Mutating a nanobody against a phage gp6-like head-tail connector protein

A tryptophan, the largest of the amino acids, sits amid the helical surface that this nanobody faces, with a tyrosine and a methionine on the following turns. The target is a phage gp6-like head-tail connector protein from an uncultured archaeon.

Target sequence: MATIFNTPQDVERAIAVIEWSRQYMEMNQAHISKIEYVQASLLLLRRAAGTTADLPEDRAQLVASTLKNCIKFHDLNSAEPIDPAWVSSLPALQGVRADWF

Starting nanobody: QVQLQESGGGLVQAGGSLRLSCAASGTILSRNPAGWYRQAPGKERELVASITRKGTTNYADSVKGRFTISRDNAKNTVYLQMNSLKPEDTAVYYCAVPAYRRGSGYAASTYWGQGTQVTVSS

Predicted structure:
């Protein structure tokens, strides 16, 4: 079991960030090859809502990769950056590659 | 609070043109991607056109070559120029913006306008 998040609120923030990418992909009909990872990560996090989302290691890696890529994706496509202090508070993301986009 | 306001709809004969506008308070339309959707009675809402923050556009096949989406960032406004209109273009047209929101909670929400009616008579 692995944990990316410090609080249940972090899980809610992660859901919102990832959901933004899902809505963007739908609106622009873009990056459909990534939609399965985005949908799978949302399913895992929504089932874990109200917790810190302790996940099996392979699922934790999927969620961490998805989240970091969605943070990058939002920052490339919106002028409103995701809060860097929040991102820095999640040290499990530091070594994660963000190369989907 | 984000509010999107569509305008420019109306009744037009087939082959005619209309220009729709979507205006917002603040900077949401200049800082985010935006799109136009339409919904005819008894049908699901469908994407018509979208534009990214950097200006890349996408169109539904049914409107390619006839419709053009554009944005004026200084006016915080998105437009849909509709040419060579057909009766099958009759629908309520909505503008939409996917946005990440901070506040009393964290949410990703697509913001929608109230819609503007386009009616194309034969």

Numbering runs sequentially along each chain and follows no antibody scheme. Every structure and change in binding described here is computed, and none is measured.

That tryptophan is target W20, and its neighbours are Y24 and M27. The binder's CDR3 loop lies along target residues R13 to M27, while CDR1 and CDR2 reach both the end of this stretch and the target loop around S78. Each trial mutates the best design so far, called the template.

Trial 1. Binder S50, in CDR2, rests against target M27 and hydrogen bonds to its backbone and to target N28. Say we engineer S50R into the binder: gain, loss, or no real change? Result: a large predicted loss. The variant cannot be placed reliably on the target. Arginine is probably too long for a space that serine fits closely.

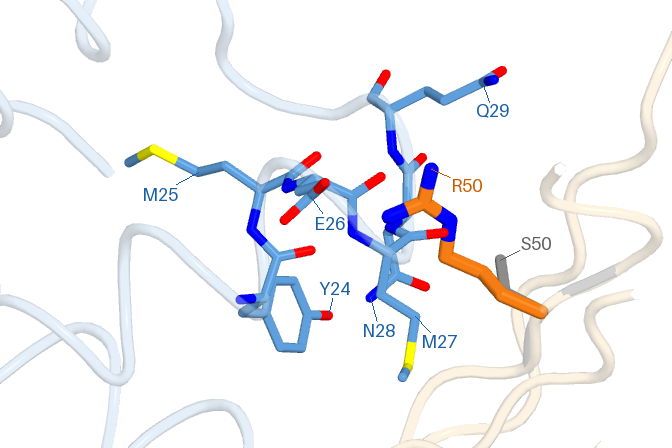
S50R laid onto the template's pose near target M27 and N28, with the old side chain gray, the new one orange and target residues blue. Throughout, dashed lines are the polar contacts of just the one model drawn; the text counts only contacts that most of the models share.

Trial 2. Binder P33, in CDR1, lies against target W20 and Y24. How does P33L compare with the template in affinity? Result: it is predicted to outperform the template, and it takes over that role. Leucine contacts target Y24, M27 and N28. Its longer hydrophobic reach seems to outweigh the loss of hydrogen bonds from binder R31 and N32 to target A79 and S78.

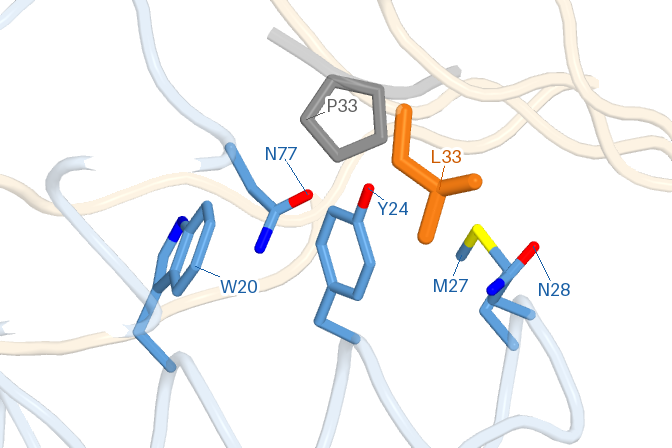
P33L beside target W20, Y24, M27 and N28.

Trial 3. Binder T52, in CDR2, only grazes target Y24 and N28. If we introduce T52S, should we expect improvement? Result: no, expect no meaningful change, so the template stays. Serine still brushes Y24, suggesting that threonine's methyl group contributes little. Elsewhere, binder S50 gains a hydrogen bond to target N28, while binder R31 loses its salt bridge to target E80.

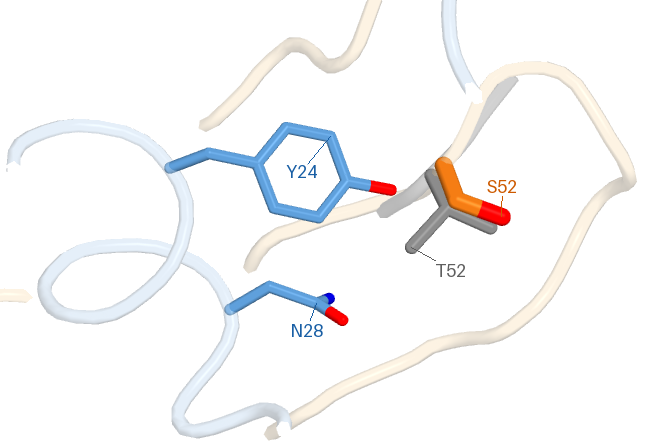
T52S near target Y24 and N28.

Trial 4. In CDR3, binder P98 leans on target M27, and binder T110 hydrogen bonds to target Q23. Is P98Q with T110S harmful or helpful to the complex? Result: very harmful, by prediction. No dependable binding arrangement emerges. Replacing a rigid, nonpolar proline with flexible, polar glutamine may unsettle the loop, but the two mutations cannot be judged separately.

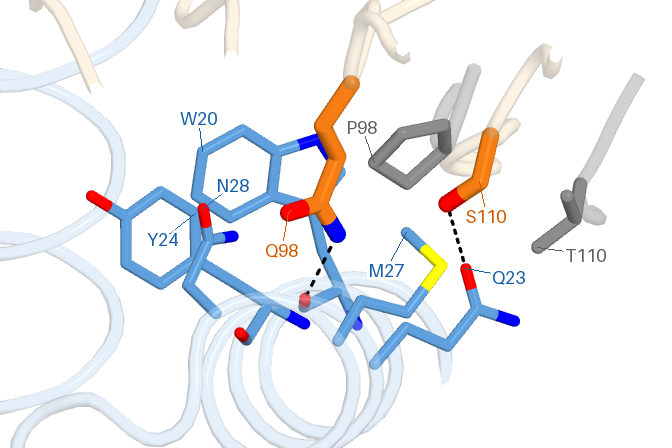
P98Q and T110S with target W20, Q23 and M27.

Trial 5. Binder Y100, in CDR3, spreads its ring across target A16, V17, W20 and I82. Would one anticipate weaker binding from Y100P? Result: yes, weaker binding is predicted. Proline only skims target W20 and H74, and binder Y106 loses its hydrogen bond to target R13. The small ring probably leaves this hydrophobic patch poorly covered.

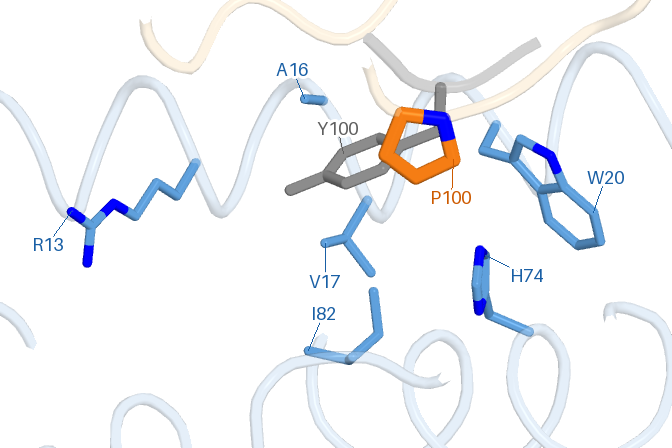
Y100P among target A16, V17, W20, H74 and I82.

Trial 6. Binder G35, in CDR1, makes only faint contact with target M27. Say we build in G35L: gain, loss, or no real change? Result: a large computed loss. The model finds no convincing way to seat the variant. Glycine has no side chain, so its faint contact need not mean there is room, and leucine probably crowds M27 or the binder's own residues.

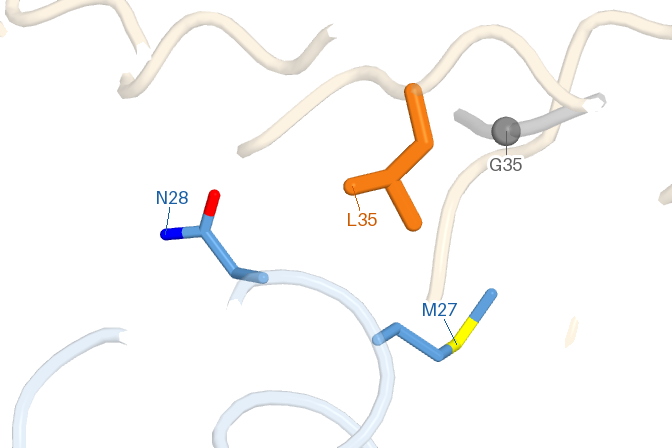
G35L near target M27 and N28.

Trial 7. Binder S50 touches target M27 and hydrogen bonds to its backbone. How does the affinity of S50L compare with the template's? Result: it is predicted to fall far short. As with arginine, the binder's placement is uncertain. Leucine is uncharged, so bulk or the missing hydroxyl is a likelier shared cause than charge.

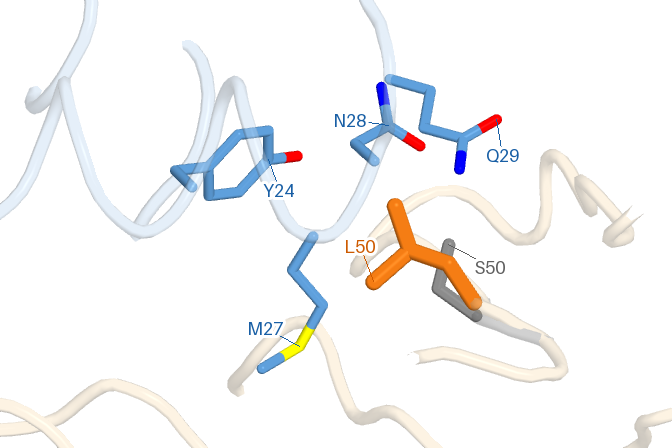
S50L laid onto the template's pose, with target Y24, M27 and N28.

Trial 8. Binder T110 offers a hydrogen bond to target Q23. If we introduce T110I, should we expect the binder to improve? Result: yes, improvement is expected, and T110I joins P33L in the template. Isoleucine gives up the hydrogen bond but lies against both Q23 and target M27. It keeps threonine's branched shape, and its extra hydrocarbon plausibly suits the methionine.

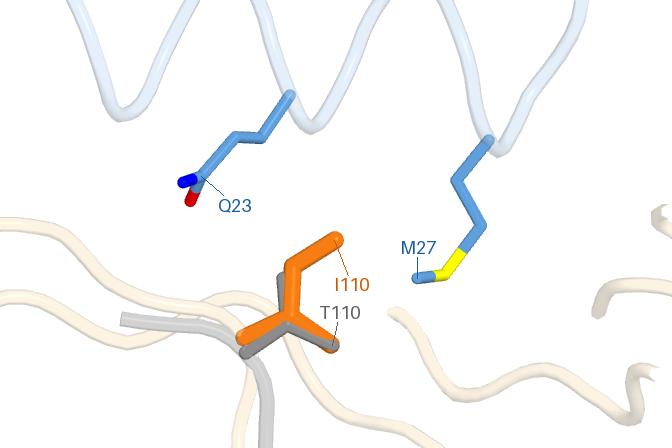
T110I beside target Q23 and M27.

Trial 9. Binder P98 contacts target M27, and its backbone hydrogen bonds to target W20. Is P98L harmful or helpful? Result: neither, since the prediction is roughly neutral, and proline stays. Leucine meets target W20, Q23 and Y24 but gives up both of proline's interactions. Binder Y100 also trades target A16 and V17 for H74 and E80, so gains and losses may cancel.

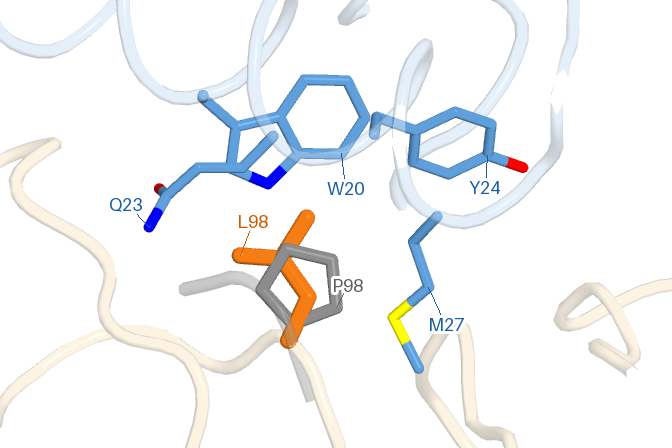
P98L among target W20, Q23, Y24 and M27.

Trial 10. Binder R31, in CDR1, touches target A79, while binder Y100 covers target A16, V17, W20 and I82. Would one anticipate R31W with Y100N to bind less well? Result: yes, the modelled binding is weaker. Tryptophan finds no lasting partner, asparagine lies against target S78, and the binder shifts position. Losing the aromatic cover is a plausible cause, though either mutation could contribute.

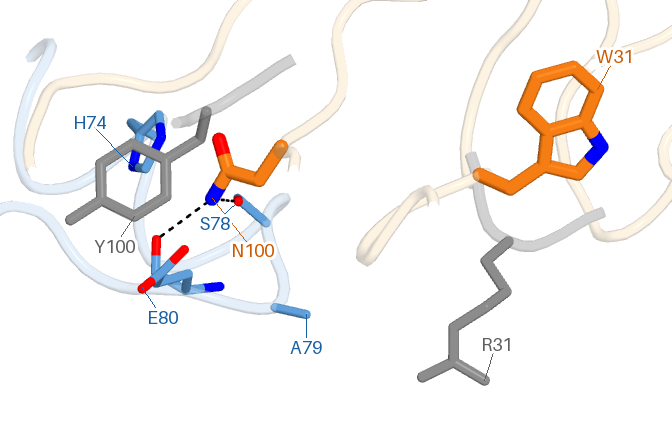
R31W and Y100N near target H74, S78, A79 and E80, with the old binder laid onto the new pose.

Trial 11. Binder T56, in CDR2, has no stable contact with the target, whereas binder Y106, in CDR3, touches and hydrogen bonds to target R13. Say we make T56S and Y106F together: gain, loss, or no real change? Result: a predicted gain, and both enter the template. S56 remains unengaged. F106 lies against target R13 and A16, and its backbone hydrogen bonds to target E12. Shedding the hydroxyl may let the ring settle closer, although this trial alone cannot assign the credit.

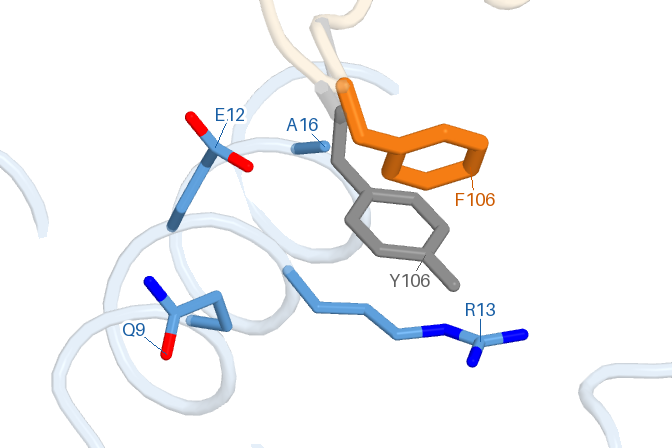
Y106F beside target E12, R13 and A16.

Trial 12. Binder A34, in CDR1, just brushes target M27, while binder P98 contacts target W20 and M27 and makes its backbone hydrogen bond to W20. How does A34V with P98L compare with the template? Result: its predicted affinity falls short. Valine reaches M27 no better than alanine does. Leucine again meets target W20, Q23 and Y24 at the expense of the hydrogen bond, which may account for the decline.

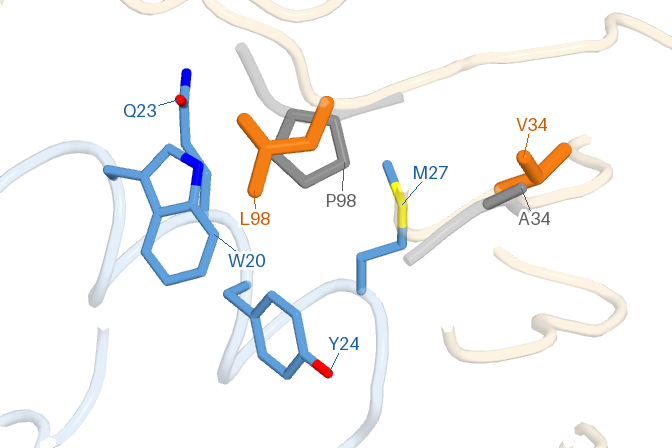
A34V and P98L with target W20, Q23, Y24 and M27.

Trial 13. Binder P98 holds those same contacts with target W20 and M27. If we introduce P98L alone into this template, should we expect improvement? Result: no, expect a decline. The contacts change as in trial 12, so A34V is not needed for that loss. Binder R31 and N58 lose hydrogen bonds to the backbone of target A79 and N28. Both bonds were gained in trial 11, which may explain why a once neutral mutation now carries a cost.

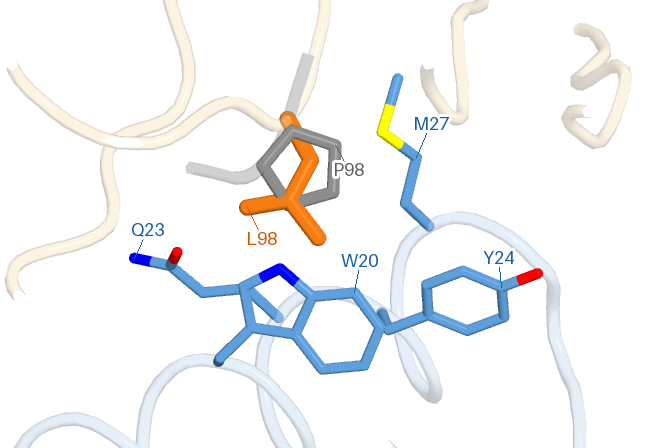
P98L near target W20, Q23, Y24 and M27.

Trial 14. Binder F106 rests on target R13 and A16, with its backbone bonded to target E12. Is the reversal F106Y harmful or helpful? Result: harmful, according to the prediction. Tyrosine keeps only the R13 contact. Because S56 stays in place, this comparison isolates the benefit of phenylalanine, whose less polar ring probably fits better beside A16.

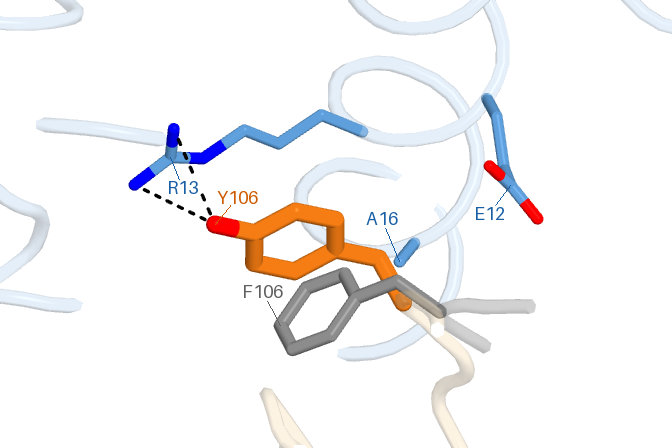
F106Y with target E12, R13 and A16.

Trial 15. Binder K54, in CDR2, has no persistent partner on the target. Would one anticipate K54R to bind less well? Result: no, comparable binding is predicted, and lysine stays. Arginine hydrogen bonds to the backbone of target L76, while binder S50 loses its bond to target N28. A bond at the rim competes with water and may be worth little.

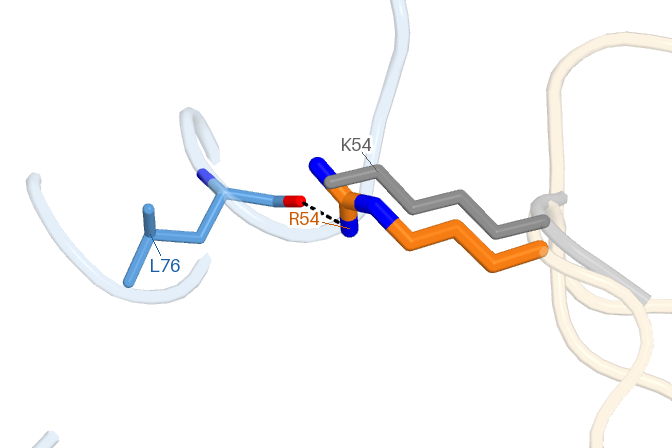
K54R near target L76.

Trial 16. Binder L33 contacts target Y24, M27 and N28, and binder R53, in CDR2, touches target S78. Say we engineer L33W with R53I: gain, loss, or no real change? Result: a large predicted loss. Tryptophan adds target W20, and isoleucine adds target N77 and A79. Yet the binder shifts, and its L47 and S50 lose hold of M27. The bulky tryptophan may force that shift, but neither mutation is tested alone.

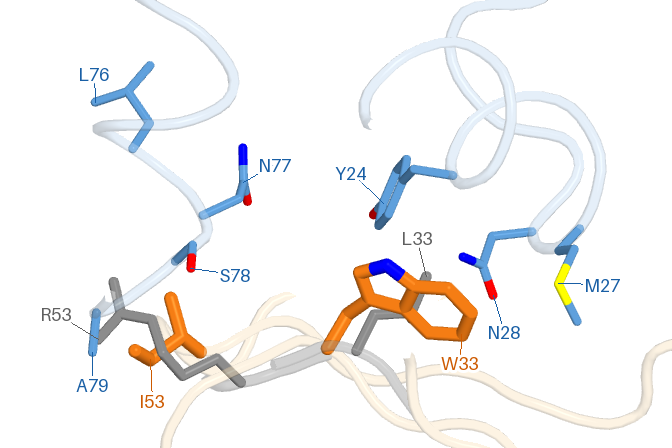
L33W and R53I with target Y24, M27, N28, N77, S78 and A79.

Trial 17. Binder Y100 now covers target A16, V17, W20 and H74, and hydrogen bonds to H74. How does Y100N compare with the template? Result: its computed affinity falls far short. Asparagine touches H74 and bonds to the backbone of target P81, but leaves the other three residues. A new polar bond apparently cannot replace broad hydrophobic contact.

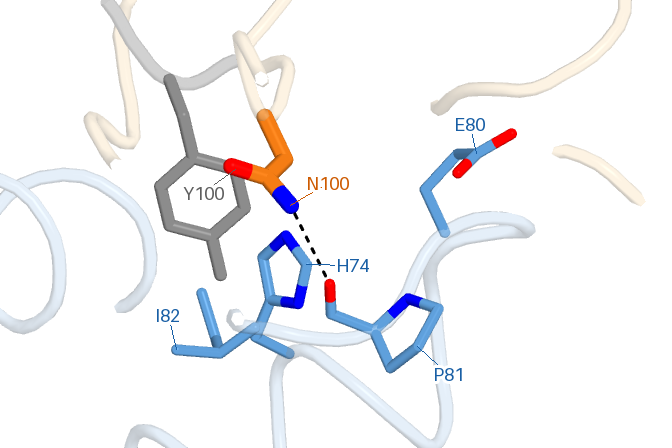
Y100N near target H74, P81 and I82, with the old binder laid onto the new pose.

Trial 18. Binder I110 sits against target Q23 and M27. If we introduce I110Y, should we expect improvement? Result: no, expect a steep decline. Tyrosine keeps both contacts and adds hydrogen bonds to target E26 and the Q23 backbone, so its own contacts do not explain the outcome. Binder S50, N58 and Y100 each lose a hydrogen bond, hinting that the larger ring disturbs the fit elsewhere.

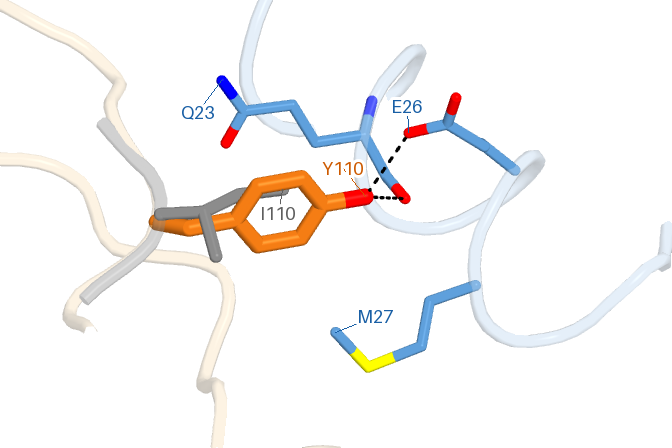
I110Y beside target Q23, E26 and M27.

Trial 19. Binder S50 hydrogen bonds to target N28 and the M27 backbone, while binder Y100 covers target A16, V17, W20 and H74. Is S50W with Y100I harmful or helpful? Result: it is predicted to be very harmful. Isoleucine keeps tyrosine's neighbours but not its hydrogen bond to H74. Tryptophan meets target Y24 and bonds to N28, but loses M27. Crowding at position 50 would fit the earlier trials, though Y100I may share the blame.

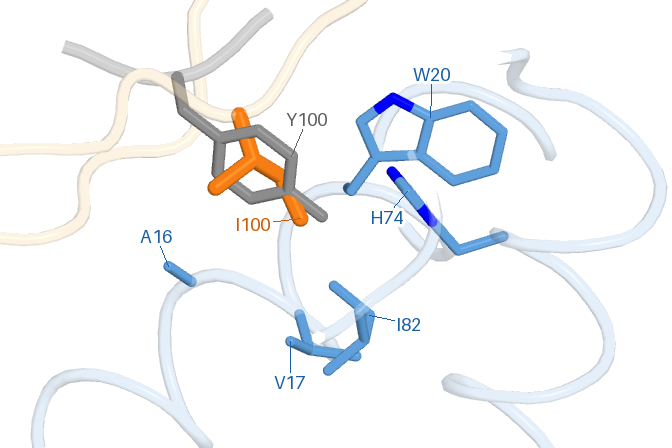
Y100I among target A16, V17, W20 and H74.

The best design is the template made in trial 11, carrying P33L, T56S, Y106F and T110I. It is predicted to bind far better than the starting nanobody, with moderate confidence in the modelled interface.

Final nanobody: QVQLQESGGGLVQAGGSLRLSCAASGTILSRNLAGWYRQAPGKERELVASITRKGSTNYADSVKGRFTISRDNAKNTVYLQMNSLKPEDTAVYYCAVPAYRRGSGFAASIYWGQGTQVTVSS

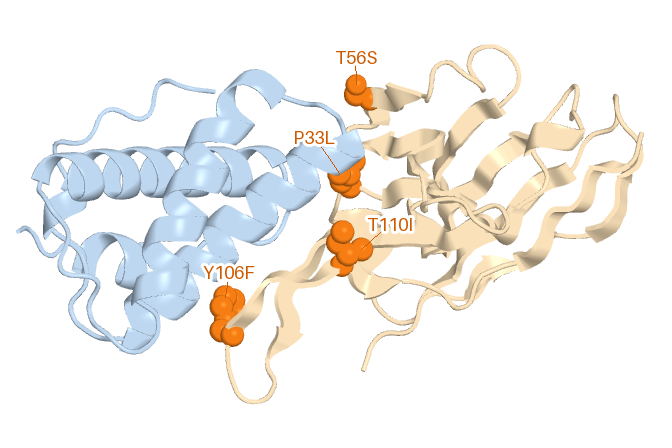
The whole final complex, with the target pale blue, the binder pale orange and the side chains that differ from the start as orange spheres.

What, then, does this target want from a binder? Around target M27, the predictions favor medium-sized hydrophobic side chains: leucine at binder position 33 and isoleucine at 110, alongside framework residues Y37 and L47. They also favor keeping binder G35 and S50 small, with the serine hydrogen bonding to target N28 and the M27 backbone.

Around target W20 and A16, they favor binder P98 with its backbone hydrogen bond, tyrosine at 100 spanning the hydrophobic patch, and phenylalanine over tyrosine at 106. Conservative mutations at binder positions 52 and 54 make little predicted difference, and S56 has no demonstrated benefit of its own.

The predictions argue against bulk at binder positions 35 and 50, proline or asparagine at 100, and tyrosine at 110. Extra local contacts can accompany a much poorer design, so the mutations they favor improve the nonpolar fit while leaving the binder seated on target W20, M27 and N28.